# Mutating a nanobody against translation initiation factor IF-3

The target, bacterial translation initiation factor IF-3: MAVNEEIKAKKVRLIDAQGKQMGIFTREKALEIAQNEGLDLVEVAPQANPPVCRILDYGKFKYQLEKKRKKTRKKHASNTLKEIRLSYQIGDHDLQIKVRKVQQFLKEGHRVKLSIRFRGRENIYQEEGKHLLEKVVKEVEDIGKAEAAPSVSGRKMEQYLIPK

The starting nanobody, numbered sequentially rather than by an antibody scheme: QVQLQESGGGLVQAGGSLRLSCTYSGQGAVVYFLGWFRQAPGKERETVATILDIDDVTQYADAVKGRFTISRDNAKDTVYLEMNSLKPEDTAVYYCASTYLDSSNKQKGNWGQGTQVTVSS

The predicted pose of the binder on its target:
């Protein structure tokens, strides 16, 4: 984004630090006003004619943007993640129902978590669980891919798929 | 790329009220400026109200101050314009605008398609 001397427009619509619309100014006059307050001139709406500029502390503004980027990534991951739970003993008919749902979620742009939970001493079946996950990945490979190999934690095996 | 969709325009009697909505969506985008602009026939597009998404600071054109309120709902990715005490002079196409950083941290600005507001006497 253009800040201070980087702003190329000859005239700008100026909004001061308190949010008051000051009107239309030359870039030079707007920059002078910002400098006299010990602040920065920031082009916040370059698509407007004239562009809209705010007087603000750019360092604080950048910090708040980075904070918002982190929050947005967390929100999108939560909103786009779908979980499909599988039994390692799942029959073929039920597996195809699950595969079709995985395909639907991938086509819609969602990230998909495949999960298998083992009960009691069933962790000796981890190889069967891995084979099942590999089968699902192969059946959706035209529209999705695994982010990594399956991971095991305690009695759970998990693998994440993303759209191609 | 952020997509903008306005709604809520229509025909209203002078003194009436309307609420405009604009949803903004885009994967990996950080929207930080939102605004409502309007364009009457034969006139240039003008600023109506703006909000900088990082703080609560709002700005209004003199012609609408005290009658219009801009607000935002972060949970719904929506910016609103509550328009009260409408006058025939408020007749225009109202456009939502956003400024955002894309997934590569490049600044982008865009406009919605607009929604018609007509105020009859």
């Amino acid at each position: 984004m253009a800040v201070n001397e980087e702003i190329k427009a000859k005239k700008v619509r100026l909004i001061d630090a308190q949010g008051k619309q000051m009107g239309i100014f030359t870039r030079e006059k707007a920059l002078e006003i910002a400098q006299n307050e010990g602040l920065d001139l920031v082009e916040v709406a370059p698509q407007a004619n004239p562009p809209v500029c705010r007087i603000l502390d750019y360092g604080k503004f950048k910090y708040q943007l980075e904070k918002k980027r982190k929050k947005t990534r967390k929100k999108h991951a939560s909103n786009t993640l779908k979980e499909i739970r599988l039994s390692y003993q799942i029959g073929d008919h039920d597996l195809q129902i699950k595969v079709r749902k995985v395909q639907q979620f991938l086509k819609e742009g969602h990230r998909v978590k495949l999960s298998i939970r083992f009960r009691g001493r069933e962790n000796i079946y981890q190889e069967e669980g891995k084979h099942l996950l590999e089968k699902v990945v192969k059946e959706v490979e035209d529209i999705g891919k695994a982010e990594a190999a399956p991971s095991v934690s305690g009695r759970k095996m998990e693998q994440y798929l993303i759209p191609k | 790329q952020v997509q903008l969709q306005e709604s809520g325009g229509g025909l209203v009697q002078a003194g009436g009220s309307l609420r405009l909505s604009c949803t903004y969506s885009g994967q990996g985008a950080v929207v930080y400026f939102l605004g409502w602009f309007r364009q009457a026939p034969g006139k240039e597009r003008e600023t109506v109200a703006t909000i900088l998404d990082i703080d609560d600071v709002t700005q209004y054109a003199d012609a609408v101050k005290g009658r219009f309120t801009i607000s935002r709902d972060n949970a719904k990715d929506t910016v609103y314009l509550e328009m009260n005490s409408l006058k025939p002079e408020d007749t225009a196409v109202y456009y939502c605008a956003s400024t955002y950083l894309d997934s590569s941290n490049k600044q982008k600005g865009n406009w919605g398609q607009g929604t018609q507001v007509t105020v009859s006497s």

All structures and changes in binding described here were computed, not measured.

## 1. Y32D+G109V

When introduced into the starting binder, Y32D+G109V greatly impaired predicted binding. In CDR1, Tyr32 had rested against the target's helical residues Phe61 and Leu65. Aspartate kept Leu65 and formed a salt bridge with target Arg69, but gave up Phe61, while Val109 in CDR3 met target Gln47. The pose shifted, and CDR1 lost its contacts with target Lys68. A new charge pair may have been poor compensation for an aromatic ring on a hydrophobic surface.

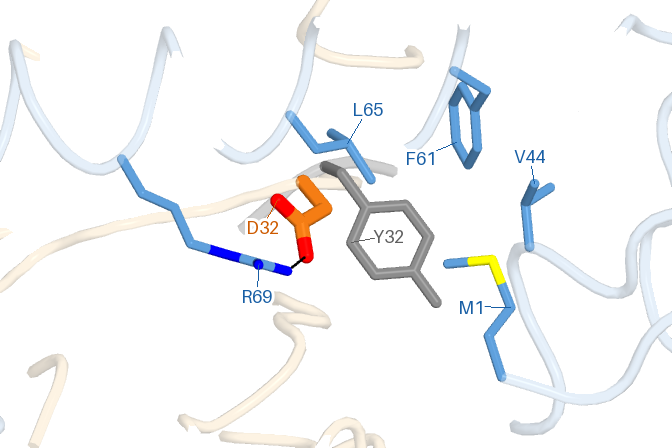
Y32D is shown with target Phe61, Leu65 and Arg69, with the old side chain gray, the new one orange and target residues blue. Dashes in these pictures mark polar contacts in a single prediction; some don't hold up in repeat predictions, and the text doesn't count them.

## 2. V30L+S98K

In the model, V30L+S98K appeared to leave the binder far worse at binding than the current lead, still the starting design. Val30 in CDR1 had lain against target Lys68 and Arg69, and Ser98 in CDR3 had made a backbone hydrogen bond to target Gln47. Larger side chains might have disturbed either site, but no reliable pose emerged to show how.

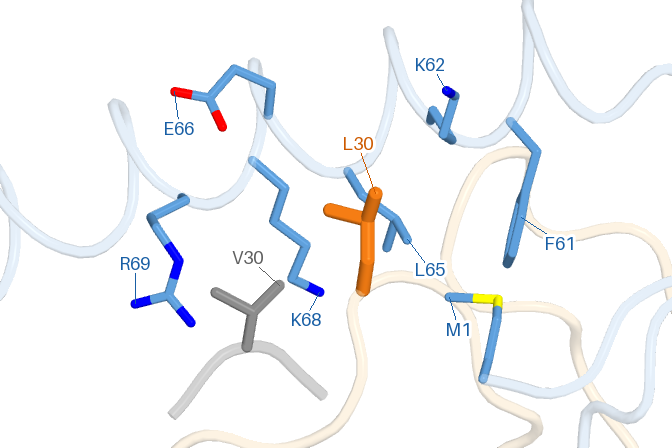
V30L is overlaid on the lead's pose near target Leu65, Lys68 and Arg69.

## 3. G28L+D102Y

For the G28L+D102Y variant, predicted binding deteriorated sharply. Gly28 in CDR1 and Asp102 in CDR3 had both made backbone hydrogen bonds to target Arg69. Such bonds need no particular side chain, and the variant could not be placed with confidence, so the contacts left the loss unexplained.

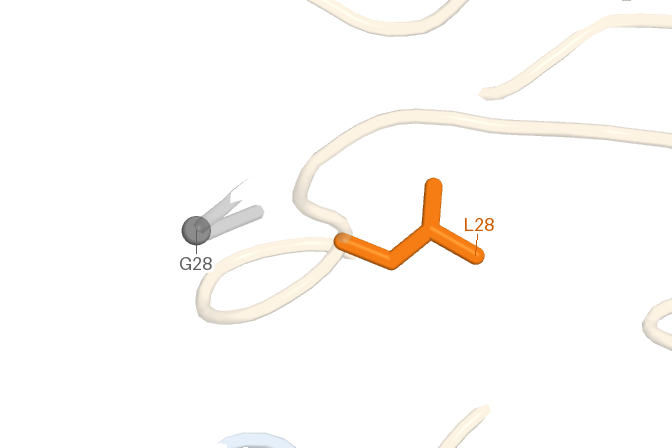
G28L is overlaid on the lead's pose, with no target residue close enough to draw.

## 4. V30F+V31D

With V30F+V31D, computed binding went down steeply. The binder's Val30 had touched target Lys68 and Arg69, while the backbone of its Val31 bonded to that lysine. Aspartate might seem suited to this basic patch, but its charge, or the neighbouring ring's bulk, may have unsettled CDR1. The new pose was too uncertain to tell.

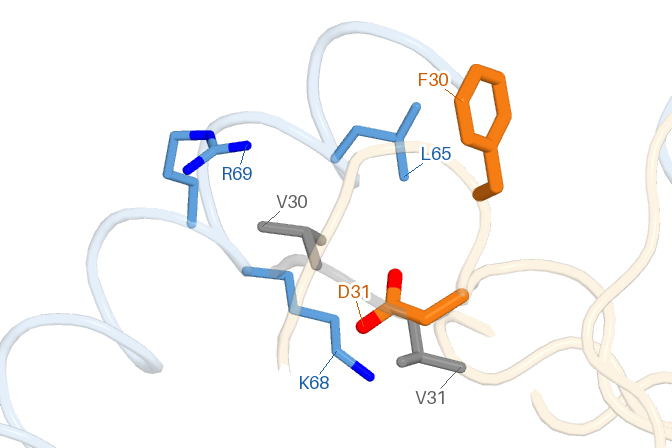
V30F+V31D is overlaid on the lead's pose beside target Leu65, Lys68 and Arg69.

## 5. Y32R+G109R

In predicted binding, the Y32R+G109R variant was severely impaired. Arginines replaced the binder's Tyr32, which had covered target Phe61 and Leu65, and its Gly109, which had grazed target Gln47. No dependable pose resulted. As in variant 1, either losing the ring or enlarging the glycine could have been responsible.

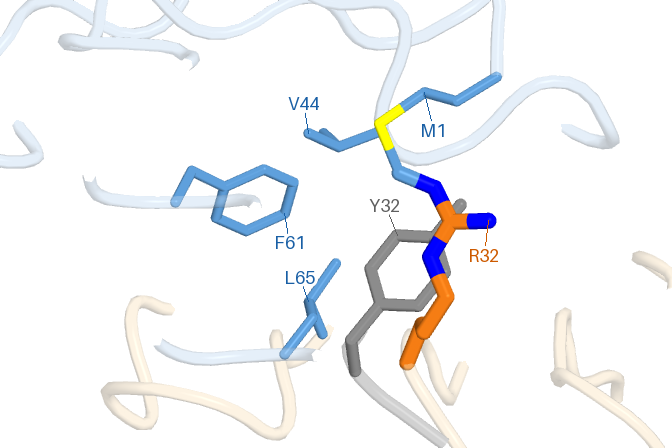
Y32R is shown with target Met1, Val44, Phe61 and Leu65.

## 6. D53W+T99L

Introducing D53W+T99L strongly impaired modelled binding. In CDR2, tryptophan reduced Asp53's salt bridge with target Lys68 to simple packing. In CDR3, Thr99 had hydrogen-bonded to the target's Gln47 and Val44 backbone, whereas leucine, lacking a hydroxyl, only leaned on target Pro46 and Gln47. The binder's Ser98 also lost its bond to Gln47. Nonpolar contact apparently could not replace these polar pairings.

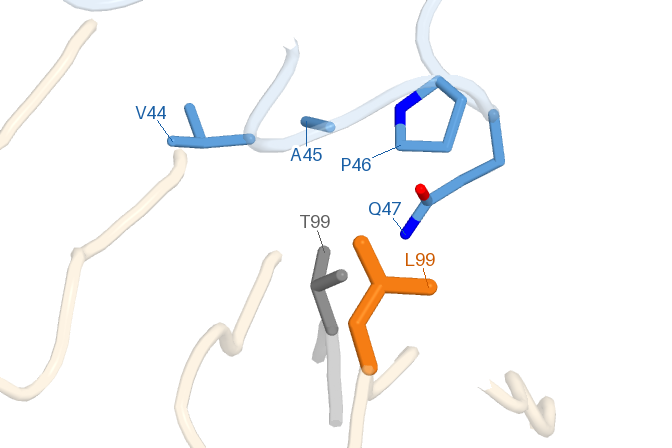
T99L is shown with target Val44, Ala45, Pro46 and Gln47.

## 7. V57A+T99G

In the model, V57A+T99G appeared to leave the binder worse at binding. Val57 in CDR2 had rested on target Arg54, which alanine scarcely reached, and Gly99 lost threonine's hydrogen bonds to target Val44 and Gln47. The binder's Tyr32 picked up a bond to the Val44 backbone, seemingly too little to offset both truncations.

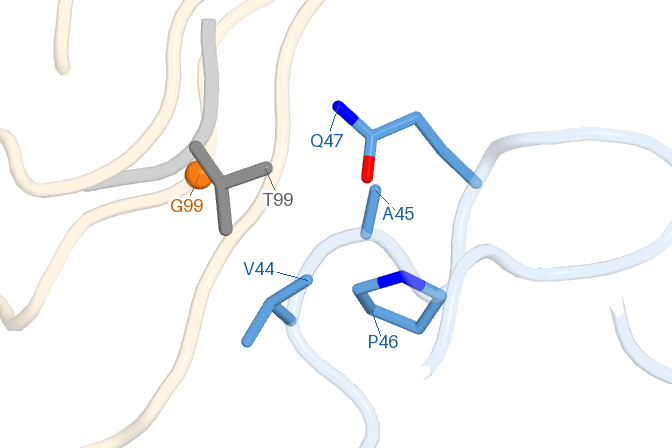
T99G is shown beside the target stretch from Val44 to Gln47.

## 8. T99W+N105W

For T99W+N105W, binding was predicted to deteriorate. In CDR3, Trp99 still hydrogen-bonded to target Gln47 but not to Val44. Trp105 spread across target Leu65, Glu66 and Arg69, replacing asparagine's hydrogen bond to Arg69. Framework contacts with target Arg13 and Ala48 disappeared, suggesting that the large rings fitted at a cost elsewhere.

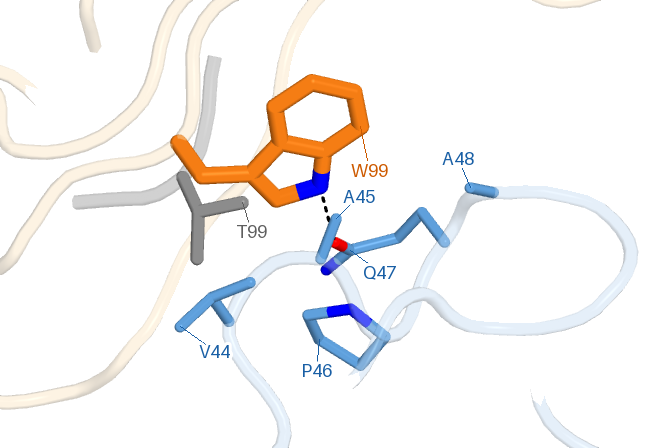
T99W is shown beside the target stretch from Val44 to Ala48.

## 9. D53H+S98K

With D53H+S98K, expected binding fell a long way. Histidine removed the negative charge that had paired the binder's Asp53 with target Lys68, and lysine again replaced its small Ser98 beside target Gln47. Both were plausible liabilities, but there was no trustworthy pose in which to examine them.

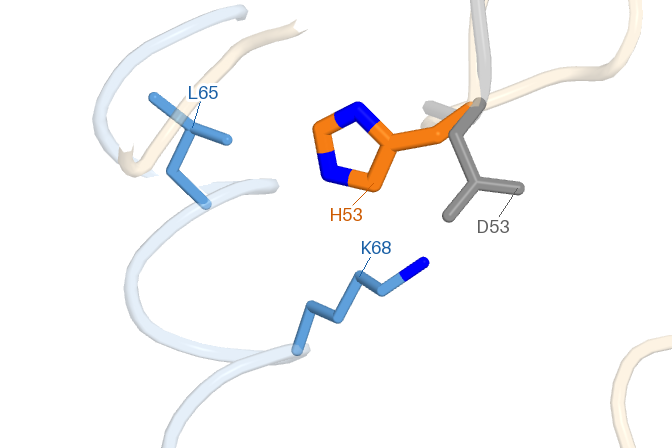
D53H is overlaid on the lead's pose near target Leu65 and Lys68.

## 10. V30Y+S98L

In computed binding, the V30Y+S98L variant was heavily impaired. It enlarged the binder's Val30, beside target Lys68 and Arg69, and its Ser98, beside target Gln47, and gave no convincing pose. The echo of variant 2 with different chemistry suggested limited room at one or both positions.

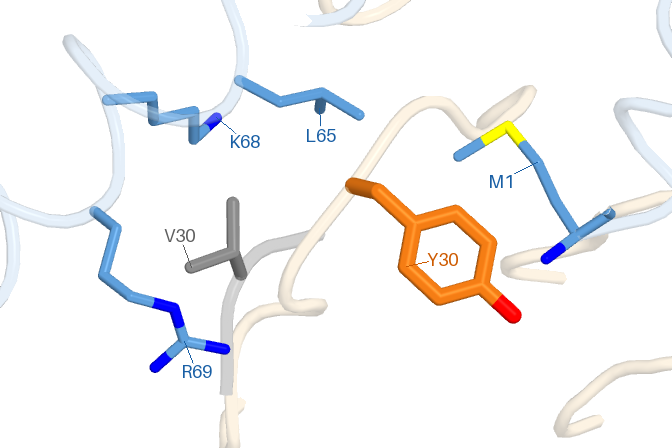
V30Y is overlaid on the lead's pose near target Leu65, Lys68 and Arg69.

## 11. Q59H+A97T

When introduced into the binder, Q59H+A97T improved predicted binding. In CDR2, His59 preserved glutamine's packing against target Ile15 and Gln21 and added a hydrogen bond to Gln21. In CDR3, Ala97 had only brushed target Gln47, whereas threonine hydrogen-bonded to it. The binder's Phe33 also reached target Val52. Glutamine amides both donate and accept hydrogen bonds, so either new partner may have helped. This variant became the current lead.

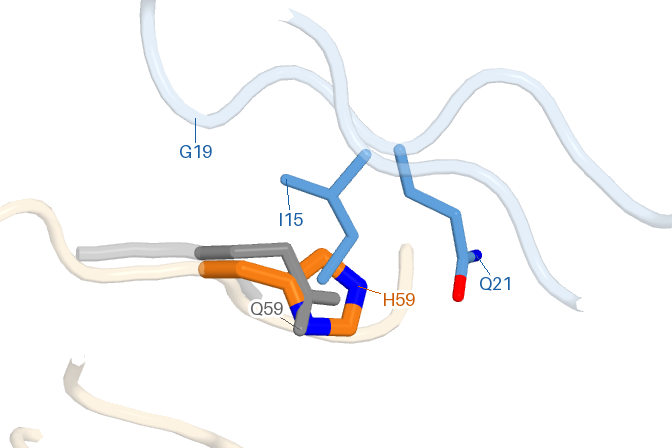
Q59H is shown with target Ile15, Gly19 and Gln21.

## 12. T99A+L101V

In the model, T99A+L101V appeared to leave binding about level with the new lead. Ala99 gave up threonine's hydrogen bonds, but the binder's Tyr32 bonded to the target's Val44 backbone instead. Val101 in CDR3 settled against target Leu65, which leucine had hardly touched. These gains may have balanced the loss. Neither mutation was kept.

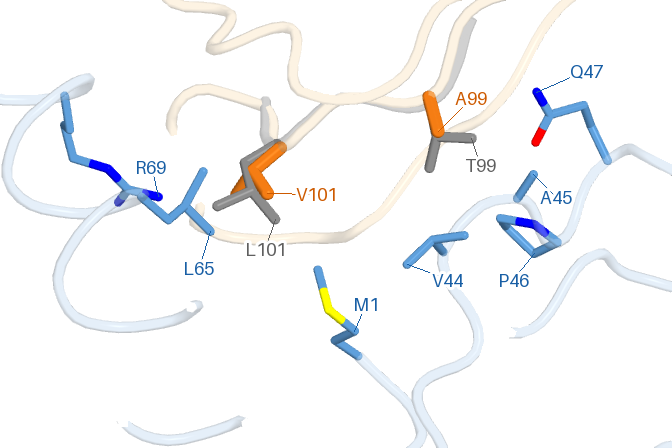
T99A+L101V is shown with target Val44, Gln47, Leu65 and Arg69.

## 13. G28P+D102R

For G28P+D102R, predicted binding persisted roughly unchanged. Both binder positions lost their backbone bonds to target Arg69: Pro28 skimmed target Thr72 and His76, and Arg102 found no stable partner. Those bonds therefore seemed dispensable, and their loss an unlikely explanation for variant 3. The current lead stayed in place.

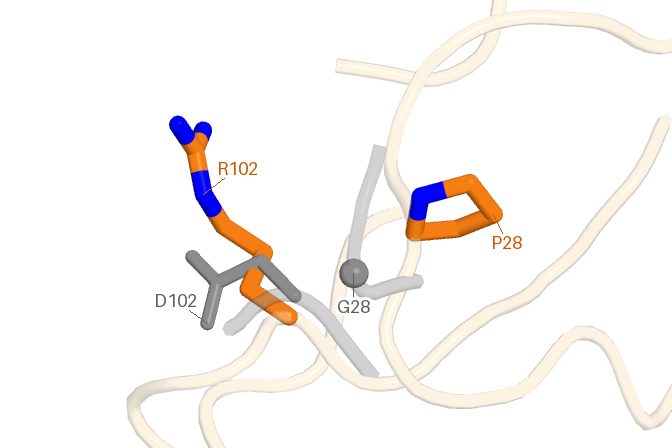
G28P+D102R is shown with the lead overlaid on the variant's pose and no target residue close enough to draw.

## 14. T97V+Q107M

With T97V+Q107M, modelled binding dropped sharply. In CDR3, Val97 still touched target Gln47, and Met107 still lay against target Met1 and Pro46. Missing were Thr97's hydrogen bond to Gln47 and Gln107's to the target's Glu43 backbone. Because both swaps roughly preserved size, lost polarity was the likely cause, although neither position was tested alone.

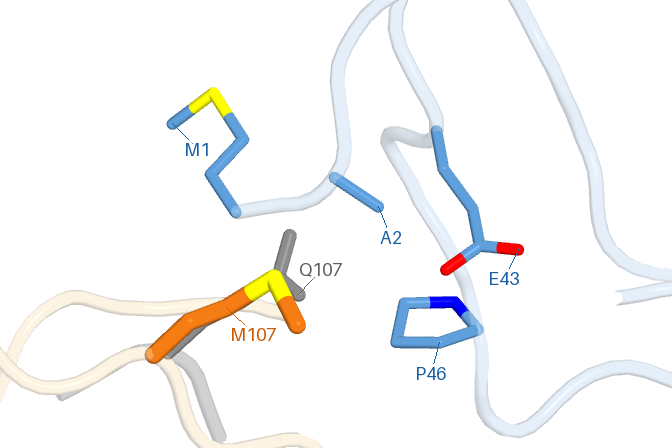
Q107M is shown with target Met1, Ala2, Glu43 and Pro46.

## 15. V57L+T99R

In predicted binding, the V57L+T99R variant was badly impaired. The binder's Leu57 met target Gly19 instead of Arg54, and its Arg99 lay on target Pro46 and Gln47 without threonine's hydrogen bonds. Bonds to target Arg13 and Glu43 also vanished, so the longer side chains may have disturbed the surrounding fit.

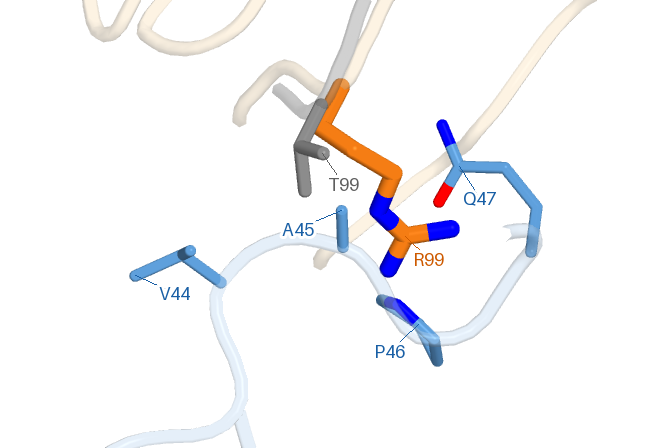
T99R is shown with target Val44, Ala45, Pro46 and Gln47.

## 16. H59T+L101K

Introducing H59T+L101K improved predicted binding, and both mutations were kept. The binder's Thr59 retained histidine's contacts, including the hydrogen bond to target Gln21, and also touched target Gly19. Its Lys101 rested on target Leu65, plausibly through lysine's long hydrocarbon stem. Framework Phe37 and Arg45 engaged target Arg13 as the binder's Thr47 released it, and the backbone bonds to target Arg69 were lost. The gain could have come from either mutation or from this wider adjustment.

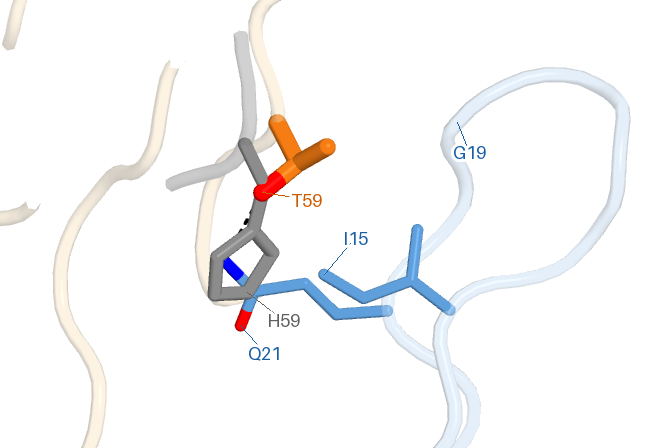
H59T is shown with target Ile15, Gly19 and Gln21.

## What this target wants from a binder

The best design by prediction carried Q59T+A97T+L101K relative to the start: QVQLQESGGGLVQAGGSLRLSCTYSGQGAVVYFLGWFRQAPGKERETVATILDIDDVTTYADAVKGRFTISRDNAKDTVYLEMNSLKPEDTAVYYCTSTYKDSSNKQKGNWGQGTQVTVSS

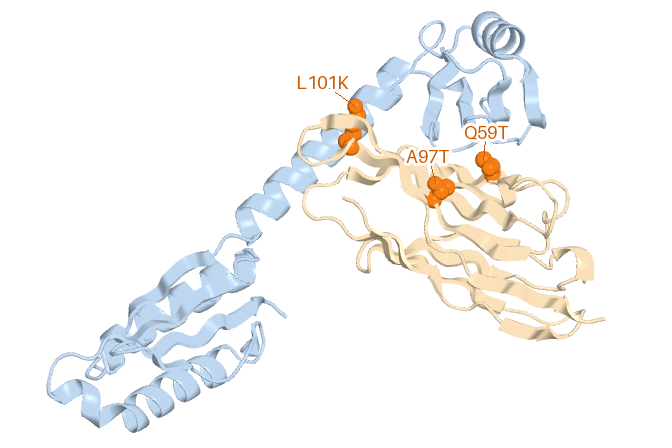
The final complex is shown with the target pale blue, the binder pale orange and the side chains of Q59T+A97T+L101K as orange spheres.

Along the target's helix, the predictions favored hydrophobic cover for Phe61 and Leu65, supplied by the binder's Tyr32, Leu52, Ile54 and probably the stem of Lys101. They also favored keeping the binder's acidic Asp53 opposite target Lys68, with compact Val30 alongside. The binder's Asp55, never varied, and Val57 met target Arg54 in a similar way.

At the target's loops, the predictions favored modestly sized polar side chains: binder Thr59 facing target Gln21, and binder Thr97, Ser98 and Thr99 around target Gln47, with binder Gln107 against target Met1 and Pro46. The binder's aromatic Phe33, Phe37 and Trp111 completed the packing from target Val44 to Ala48.

Designs were predicted to fare worse when they enlarged binder positions 30, 98, 99 or 109, put a charge at 32, removed the acid at 53, resized Val57, or made 97 and 107 nonpolar. Since every variant paired two mutations, these preferences remain inferences about the individual positions.